# Antibody Mutations at a DUF6894 Surface

A lone tryptophan, set in a strand, stands out in a site otherwise built largely from a helix and an acidic loop. The target is a DUF6894 domain-containing protein from Bradyrhizobium sp., and the binder is an antibody Fv.

Target sequence: MPRYFFNVYHDRALIDDEGEELPDKHTAWKEATMTTGQMLQSMDGSFLPGTEWRLEVTDEFANPLYVIHVIAEKPR

Starting design: VH: QVQLQQPGSELVRPGASVKLSCKASGYLFIKYKFHWVKQRPGQGLEWIGNIYTTNGNTNYNEKFKRKATLTVDTSSNTAYMELSSLTSEDSAVYFCTVSGSQYWGQGTSVTVSS VL: DVVMTQTPLSLPVSLGDQASISCRSSQSLSPEAVFLYFHWYLQKPGQSPKLLIYKISNRASGVPDRFSGSGSGTDFTLKISRVEAEDLGVYFCSQRFDYLPTFGGGTKLEIK

Computed backbone of the complex, before any changes:
Amino acid sequence: MPRYFFNVYHDRALIDDEGEELPDKHTAWKEATMTTGQMLQSMDGSFLPGTEWRLEVTDEFANPLYVIHVIAEKPR
Amino acid sequence: QVQLQQPGSELVRPGASVKLSCKASGYLFIKYKFHWVKQRPGQGLEWIGNIYTTNGNTNYNEKFKRKATLTVDTSSNTAYMELSSLTSEDSAVYFCTVSGSQYWGQGTSVTVSS
Amino acid sequence: DVVMTQTPLSLPVSLGDQASISCRSSQSLSPEAVFLYFHWYLQKPGQSPKLLIYKISNRASGVPDRFSGSGSGTDFTLKISRVEAEDLGVYFCSQRFDYLPTFGGGTKLEIK
């Protein structure tokens, strides 16, 4: 079963050094979207305008598969 | 699927050492990080440490730093844990696990008996 | 160390009942660490632990939909909507957001 890695970048890098075996990349994408939603909800206002948050999904060969960028802006 | 094979039991004397094995069968042994977990009878689980198969680097729970030594043999796809200076408190089931603890061996029951 | 405290320690039920198991951490788990490595395991007598719920709420392969997980911060819950005989055993929570994995003390689900 393929292994996928979920790296998070915000105020620091959280590198996934364990990974998770999932049946396919579609399942890895679902996991990435669920993780992004949970992360934003749990930040409790610490995700400030003018910053970005990024989740990167790679396969076990370090090939990037998906990237989710969350960018907060304060309009003028 | 990953399978982790561990011997069923070891009977050892106090003060001795024992070397436990965990043989992986599966397609990407080099990508594994092996964890070891202790369970005394009727009690919970304690993480002992892990070892990276790529470079042999280890991380230990401070409680076990002077008790356990982790190694790997990539040619045989086997992880090892050596427990030293055995006492009755070391009598337990010892599991190996990989993949974020998704795959577990069946455990080795170590009995330290005088 | 992050201490994981499970309640109850023993949960007697009748088949078909709902069951709820609580796990509380001694420190608030960061959102990044919690979503990656907070899991529930089921251990049946004489067997190794088996992964049940990973990353708080995701069912492992082959786990029936009567199992659900939730929680955040310090408080996490595993629920079983209708207990079946195959669900009996000891349930453990675990966390690893800080490179030192710790486990809850376990909750024994048993027929009363």
């Amino acid at each position: 079963m393929p292994r996928y890695f979920f790296n998070v970048y915000h105020d620091r890098a959280l590198i996934d050094d364990e990974g998770e075996e999932l049946p396919d990349k579609h399942t890895a994408w679902k996991e990435a979207t669920m993780t992004t939603g949970q992360m934003l909800q749990s930040m409790d206002g610490s995700f400030l305008p003018g910053t970005e948050w990024r989740l990167e999904v790679t396969d076990e060969f370090a090939n990037p598969l998906y990237v989710i960028h969350v960018i907060a802006e304060k309009p003028r | 699927q990953v399978q982790l094979q561990q011997p069923g039991s070891e009977l050892v004397r106090p003060g001795a050492s024992v070397k436990l094995s965990c043989k992986a069968s599966g397609y990407l042994f080099i990508k594994y990080k092996f964890h070891w977990v202790k369970q005394r009878p009727g009690q919970g689980l304690e993480w002992i440490g892990n070892i990276y198969t790529t470079n042999g680097n280890t991380n230990y729970n401070e409680k076990f730093k002077r008790k356990a030594t982790l190694t790997v043999d990539t040619s045989s796809n086997t992880a090892y844990m050596e427990l030293s200076s055995l006492t009755s408190e070391d009598s337990a089931v010892y599991f190996c696990t990989v993949s974020g603890s998704q795959y577990w061996g069946q455990g080795t029951s170590v009995t330290v008996s005088s | 160390d992050v201490v994981m405290t499970q309640t109850p320690l023993s949960l007697p039920v009748s088949l078909g009942d709902q069951a709820s198991i609580s796990c509380r951490s001694s420190q608030s788990l960061s959102p990044e660490a919690v979503f990656l490595y907070f899991h529930w395991y089921l251990q049946k007598p004489g067997q190794s632990p088996k992964l049940l719920i990973y990353k708080i709420s995701n069912r492992a392969s082959g786990v029936p939909d009567r199992f659900s997980g939730s929680g955040s911060g310090t408080d996490f819950t595993l629920k079983i909507s209708r207990v079946e005989a195959e669900d009996l055993g000891v349930y453990f929570c675990s966390q690893r957001f800080d490179y030192l994995p710790t486990f809850g003390g376990g909750t024994k689900l048993e027929i009363k």

The structures and binding effects here may be plausible, but all are computed rather than measured.

Binder residues carry HC (heavy chain) or LC (light chain), and unprefixed residues belong to the target. Numbering runs sequentially along each chain, not by an antibody scheme. Each design is compared with the parent sequence, the best so far, and its mutations carry forward only if it improves on that parent.

## The helix face and the site's edges

Is LC N58R predicted to be a gain-of-affinity mutation?

Result: Yes, predicted affinity improves, and this design becomes the parent sequence. The starting design has no reliable pose. LC Arg58, in CDR2, now forms a salt bridge with Glu31, lies against Met34 and hydrogen-bonds to Thr35 and Gln38. Arginine's length and branched, charged tip plausibly let it span these helix residues.

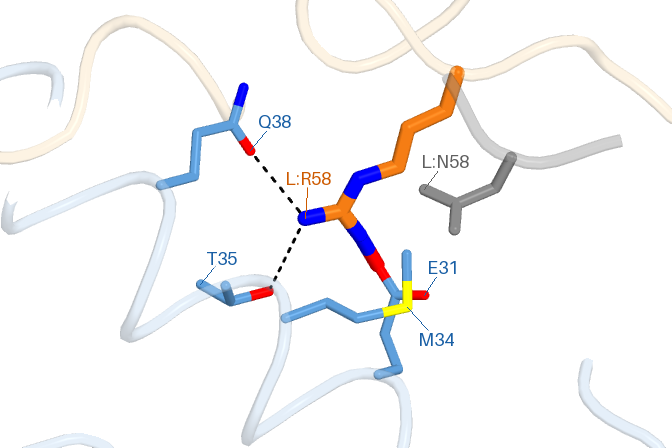
LC N58R beside Glu31, Met34, Thr35 and Gln38, with the old side chain gray, the new one orange and target residues blue. The close-ups each come from a single predicted structure, whose polar contacts are dashed; the text counts only contacts that most of the models share.

Indicate whether HC Y27H and L28P with LC I56Y and R58L raise, lower or preserve predicted binding.

Result: They lower it. No dependable pose remains. HC Tyr27, HC Leu28 and LC Ile56 only graze the target in the parent sequence, so the likeliest cause is leucine's inability to replace the polar bonds of LC Arg58.

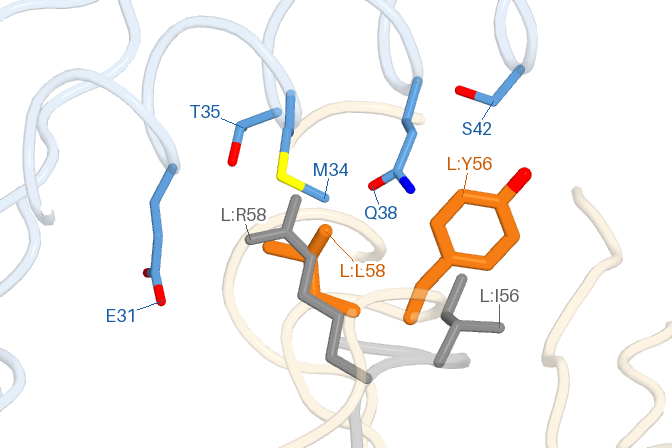
LC R58L and I56Y near Glu31, Met34, Thr35, Gln38 and Ser42.

HC Y27W with LC P31Y, Y54N and D98E: keep or toss, by predicted binding?

Result: Either. Predicted binding is about the same, so the parent sequence stays. HC Trp27 rests more fully on Glu21, LC Tyr31 keeps Met43 but loses a backbone bond to Ser42, and LC Asn54 preserves a bond to Glu20. LC Glu98 gives up the Arg12 salt bridge. Gains and losses may cancel.

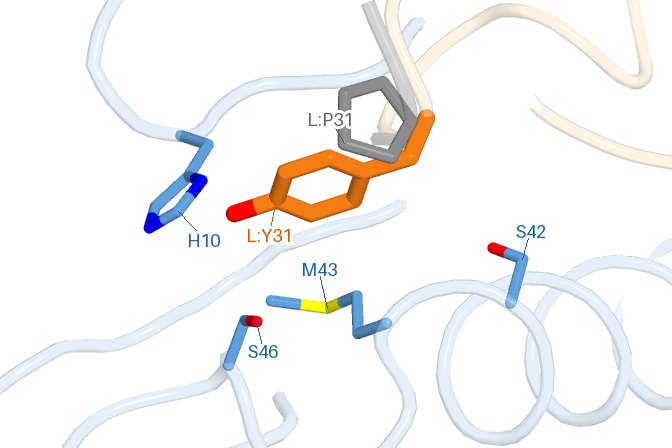
LC P31Y near His10, Ser42, Met43 and Ser46.

Evaluate how HC Y32L with LC V34R compares with the parent sequence.

Result: It probably matches the parent in predicted binding and is not carried forward. HC Leu32 loses tyrosine's bond to Glu21 and scarcely reaches Arg3, while LC Arg34 finds no stable partner. The pose shifts, trading contacts at Asp17 and Glu18 for others at Arg3 and Arg12.

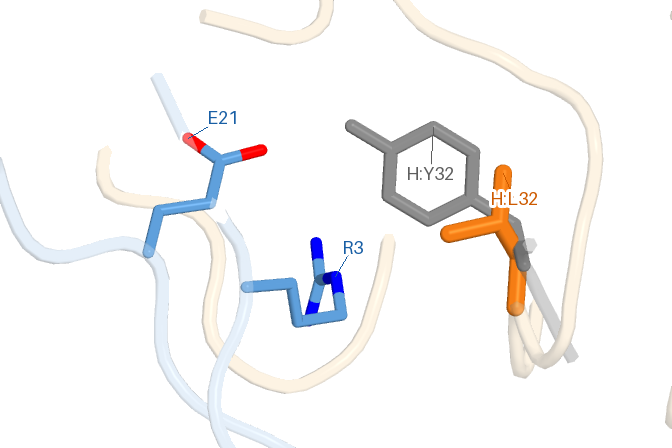
HC Y32L near Arg3 and Glu21.

Where does the design with LC A33E and F35L stand relative to the parent sequence?

Result: Ahead in predicted binding, so it becomes the new parent. In CDR1, LC Ala33 only brushes Leu14, whereas LC Glu33 pairs with Arg12. LC Leu35 keeps phenylalanine's contacts with Gln38 and Met39 but releases Thr35, which now bonds to LC Lys55. Either the charge pair or the smaller side chain could be responsible.

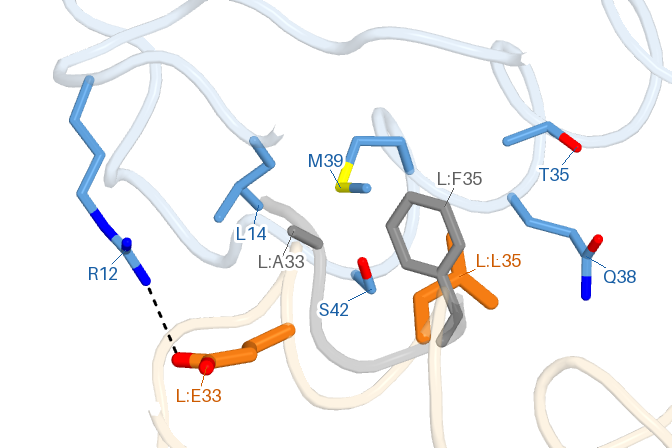
LC F35L and A33E with Arg12, Leu14, Thr35, Gln38, Met39 and Ser42.

Is LC S57L with R58K predicted to gain affinity?

Result: No, predicted affinity falls sharply. LC Leu57 touches Gln38 but cannot hydrogen-bond to it as serine does. LC Lys58 pairs with Glu20 and Glu31 yet abandons Met34 and Gln38, and the pose shifts. Positive charge alone seems insufficient here, although the two mutations cannot be separated.

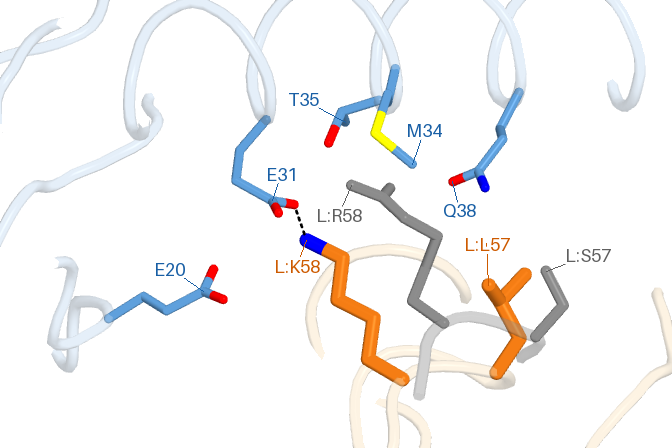
LC R58K and S57L with Glu20, Glu31, Met34, Thr35 and Gln38.

## Around Arg3 and the CDR1 loops

Indicate whether HC Y32W raises, lowers or preserves predicted binding.

Result: It lowers it. HC Tyr32, in CDR1, sits against Arg3, while the tryptophan holds no lasting contact. Other residues take up Arg3, but HC His35 loses its packing on Glu18 and LC Lys55 its bonds to Thr35 and Gln38. The larger ring may disturb how the antibody seats.

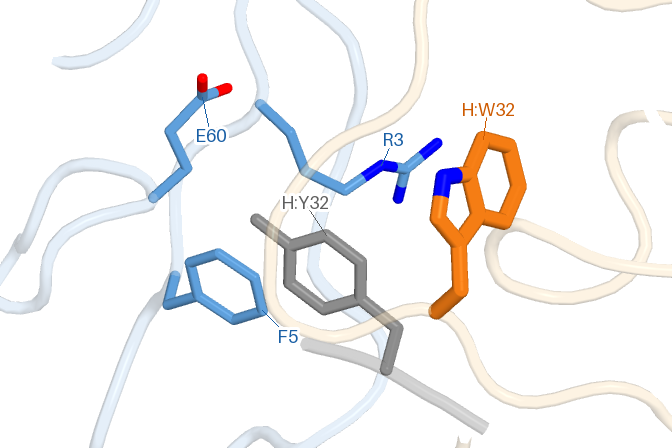
HC Y32W near Arg3, Phe5 and Glu60.

HC Y32I with LC L35F: keep or toss, by predicted binding?

Result: Toss; predicted binding worsens. HC Ile32 lets go of Arg3, and the restored LC Phe35 again covers Thr35. Meanwhile, HC Lys33 and HC His35 lose packing against the acidic loop. Either mutation could be the cause.

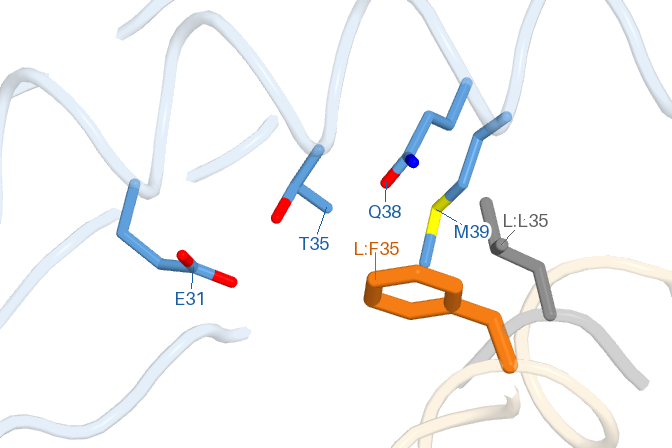
LC L35F with Glu31, Thr35, Gln38 and Met39.

Evaluate how LC P31A compares with the parent sequence.

Result: It probably matches the parent in predicted binding, so proline stays. The contact simply moves from Met43 to Ser42, suggesting a tolerant position at the end of the helix.

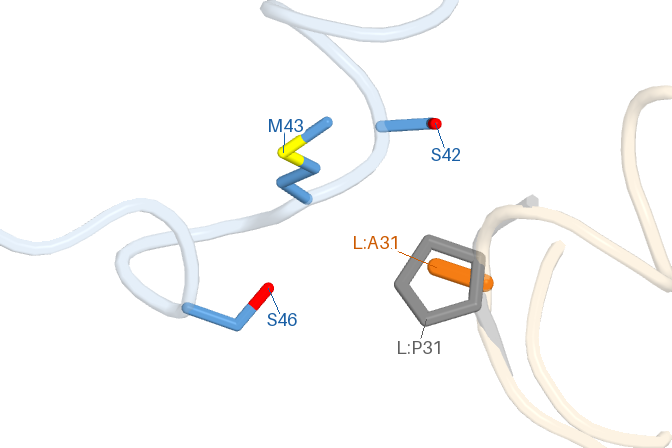
LC P31A near Ser42, Met43 and Ser46.

Where does the design with HC Y27D and Y103V plus LC L35N and Y37W stand relative to the parent sequence?

Result: Ahead in predicted binding, and all four mutations carry forward. LC Asn35 keeps leucine's packing and adds hydrogen bonds to Gln38 and Ser42. LC Trp37 lies against Leu14 and Glu18, where tyrosine only skims Ile15 and Asp16. HC Asp27 and HC Val103 give up contacts with Arg3 and Glu21, respectively, so the light-chain mutations are the likelier source of the gain.

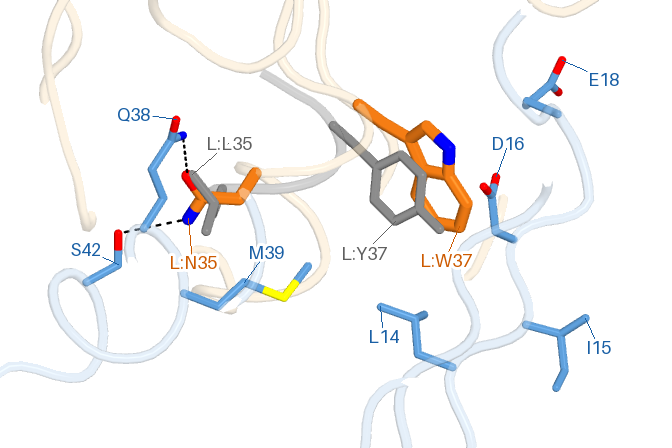
LC L35N and Y37W with Leu14, Ile15, Asp16, Glu18, Gln38, Met39 and Ser42.

Is HC S101N with LC E32D predicted to gain affinity?

Result: No, predicted affinity drops. HC Asn101 loses only a marginal touch on Arg3. The shorter LC Asp32 keeps glutamate's bonds to His10 and Trp53 and even adds packing. Elsewhere, LC Leu36 leaves Met39 and LC Arg58 loses its Gln38 bond, but the contacts offer no clear explanation.

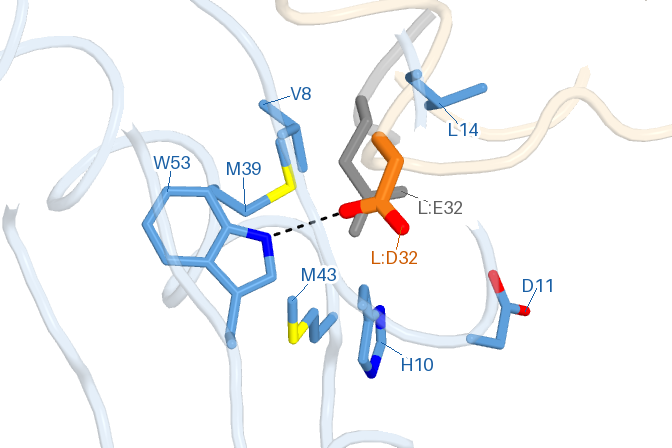
LC E32D among Val8, His10, Leu14, Met39 and Trp53.

Indicate whether LC N35F raises, lowers or preserves predicted binding.

Result: It lowers it greatly. Phenylalanine rests on Thr35 and Met39 but cannot make asparagine's bonds to Gln38 and Ser42, and LC Lys55 loses its Glu31 salt bridge. This lone mutation suggests that a compact polar group suits this stretch of helix much better than an aromatic ring.

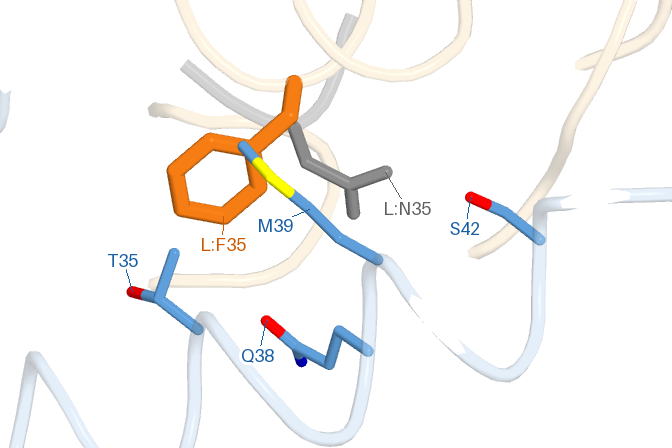
LC N35F with Thr35, Gln38, Met39 and Ser42.

## The CDR3 loops and the acidic loop

HC Q102E with LC F97L: keep or toss, by predicted binding?

Result: Keep; predicted binding improves, making this the parent sequence. HC Gln102 has no stable partner, but HC Glu102 forms a salt bridge with Arg3, apparently outweighing repulsion from nearby Glu21. LC position 97 makes no lasting contact with either side chain, though an indirect contribution is possible. LC Trp37 also gains Asp16.

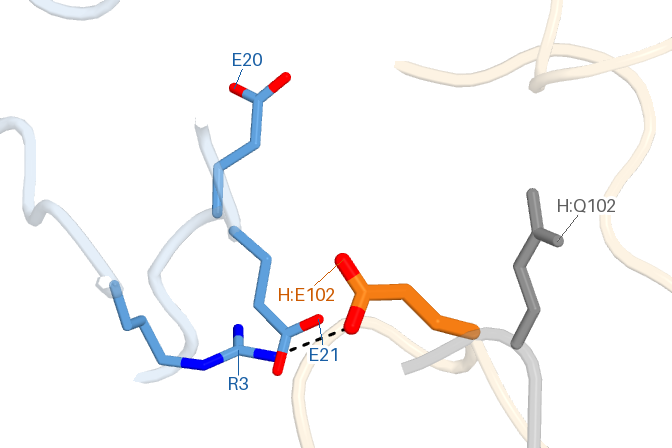
HC Q102E with Arg3, Glu20 and Glu21.

Evaluate how HC G100D with LC Y99W compares with the parent sequence.

Result: It probably underperforms the parent by a wide margin in predicted binding. HC Asp100 keeps glycine's backbone bond to Glu18 but puts a negative charge beside it. LC Trp99 still touches Asp17 but loses tyrosine's bond to the Ile15 backbone. Both repulsion and the missing hydroxyl may contribute.

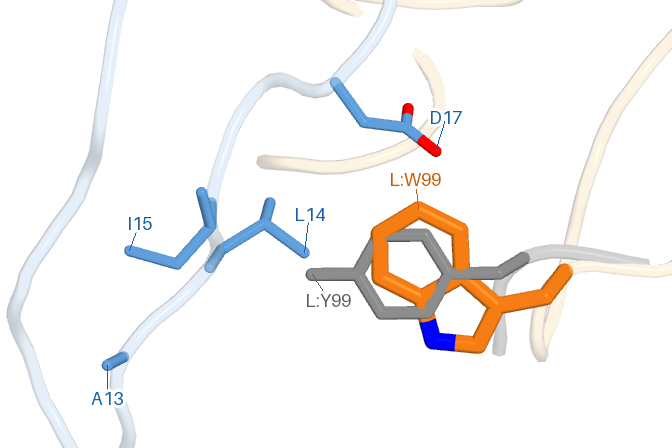
LC Y99W with Ala13, Leu14, Ile15 and Asp17.

Where does the design with LC R96H and D98E stand relative to the parent sequence?

Result: Far behind in predicted binding. LC Arg96 forms salt bridges with Asp17 and Glu18, whereas the shorter, mostly neutral histidine merely rests on Glu18. LC Glu98 loses only a faint Arg12 contact and appears in an earlier neutral design, so losing the arginine is probably the main cost.

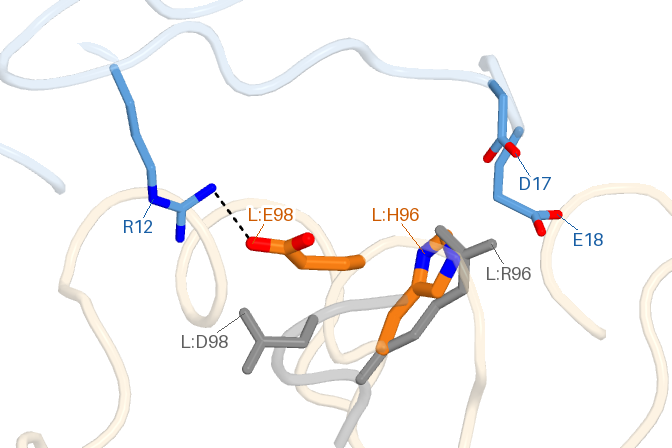
LC R96H and D98E with Arg12, Asp17 and Glu18.

Is LC W37Y predicted to be a gain-of-affinity mutation?

Result: No, it reduces predicted affinity. Tyrosine hydrogen-bonds to Asp16 and keeps Glu18, but both it and neighboring LC Leu36 lose Leu14. Tryptophan's broad ring seems worth more here than the added bond.

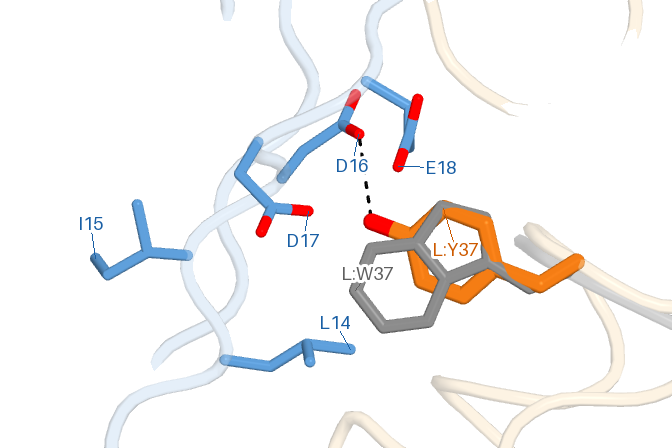
LC W37Y along Leu14, Ile15, Asp16, Asp17 and Glu18.

## Charged residues across the loop and helix

Indicate whether HC S99V with LC K55N raises, lowers or preserves predicted binding.

Result: The pair lowers it steeply, and the antibody adopts a different pose. HC Ser99 lies against Glu18, while LC Lys55 bridges Glu20 and Glu31 and bonds to Thr35 and, through backbone, Gln38. Neither replacement holds a contact. Losing the lysine's link between loop and helix plausibly matters most.

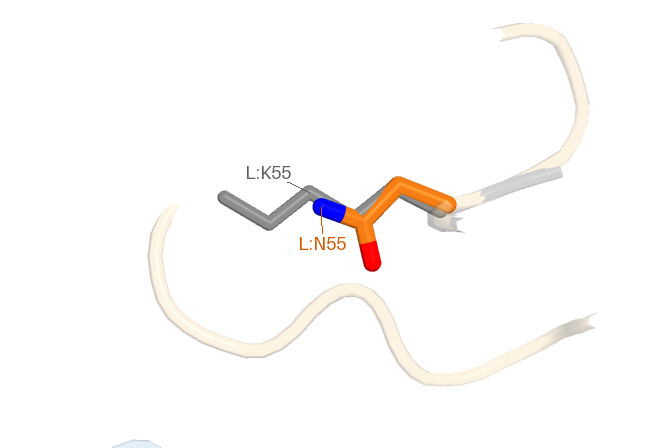
LC K55N, with the old binder laid onto the new pose and no target residue close enough to draw.

HC K33L with LC R58Q: keep or toss, by predicted binding?

Result: Toss; predicted binding worsens severely, and no credible pose emerges. HC Lys33 pairs with Asp17 and Glu18 and bonds to the Asp17 backbone, while LC Arg58 grips the helix at Glu31. Neutral replacements remove a likely anchor from each chain, though their individual costs are unknown.

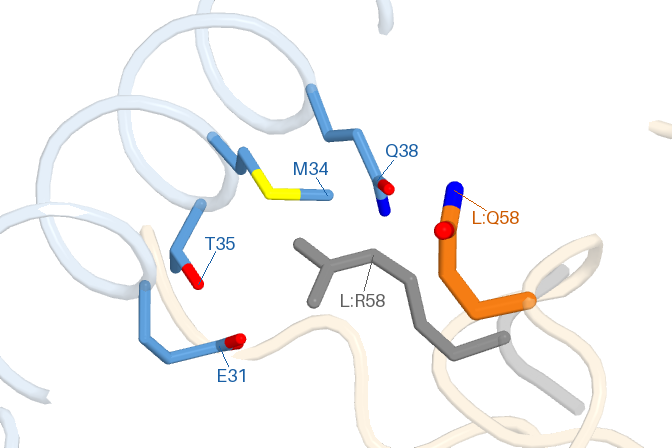
LC R58Q, laid onto the earlier pose, with Glu31, Met34, Thr35 and Gln38.

## What this target wants

The best design overall is the one that introduces HC Q102E and LC F97L. It also carries HC Y27D and Y103V and LC A33E, F35N, Y37W and N58R. Its modelled interface is confident, and its predicted binding far exceeds that of the start.

Final design: VH: QVQLQQPGSELVRPGASVKLSCKASGDLFIKYKFHWVKQRPGQGLEWIGNIYTTNGNTNYNEKFKRKATLTVDTSSNTAYMELSSLTSEDSAVYFCTVSGSEVWGQGTSVTVSS VL: DVVMTQTPLSLPVSLGDQASISCRSSQSLSPEEVNLWFHWYLQKPGQSPKLLIYKISRRASGVPDRFSGSGSGTDFTLKISRVEAEDLGVYFCSQRLDYLPTFGGGTKLEIK

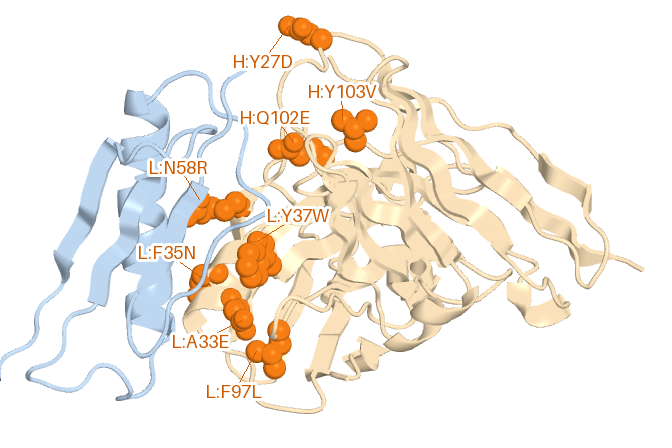
The whole final complex, with the target pale blue, the binder pale orange and side chains that differ from the start as orange spheres.

The predictions favor long, positive side chains facing the target's acids: HC Lys33 and LC Arg96 at Asp17 and Glu18, LC Lys55 between Glu20 and Glu31, and LC Arg58 along the helix. They also favor glutamates at LC 33 and HC 102, opposite Arg12 and Arg3. Many of these preferences are inferred from combined mutations.

Single mutations give the clearest support to LC Arg58, to a small hydrogen-bonding asparagine at LC 35 and to a broad tryptophan at LC 37 over Leu14. LC Glu32 beside His10 and Trp53, LC Tyr99 at the Ile15 backbone and HC Gly100 beside Glu18 also appear worth retaining, while LC 31 is forgiving.

The predictions argue against neutralizing the positive anchors, placing an acid beside Glu18, or putting phenylalanine at LC 35 or tryptophan at HC 32.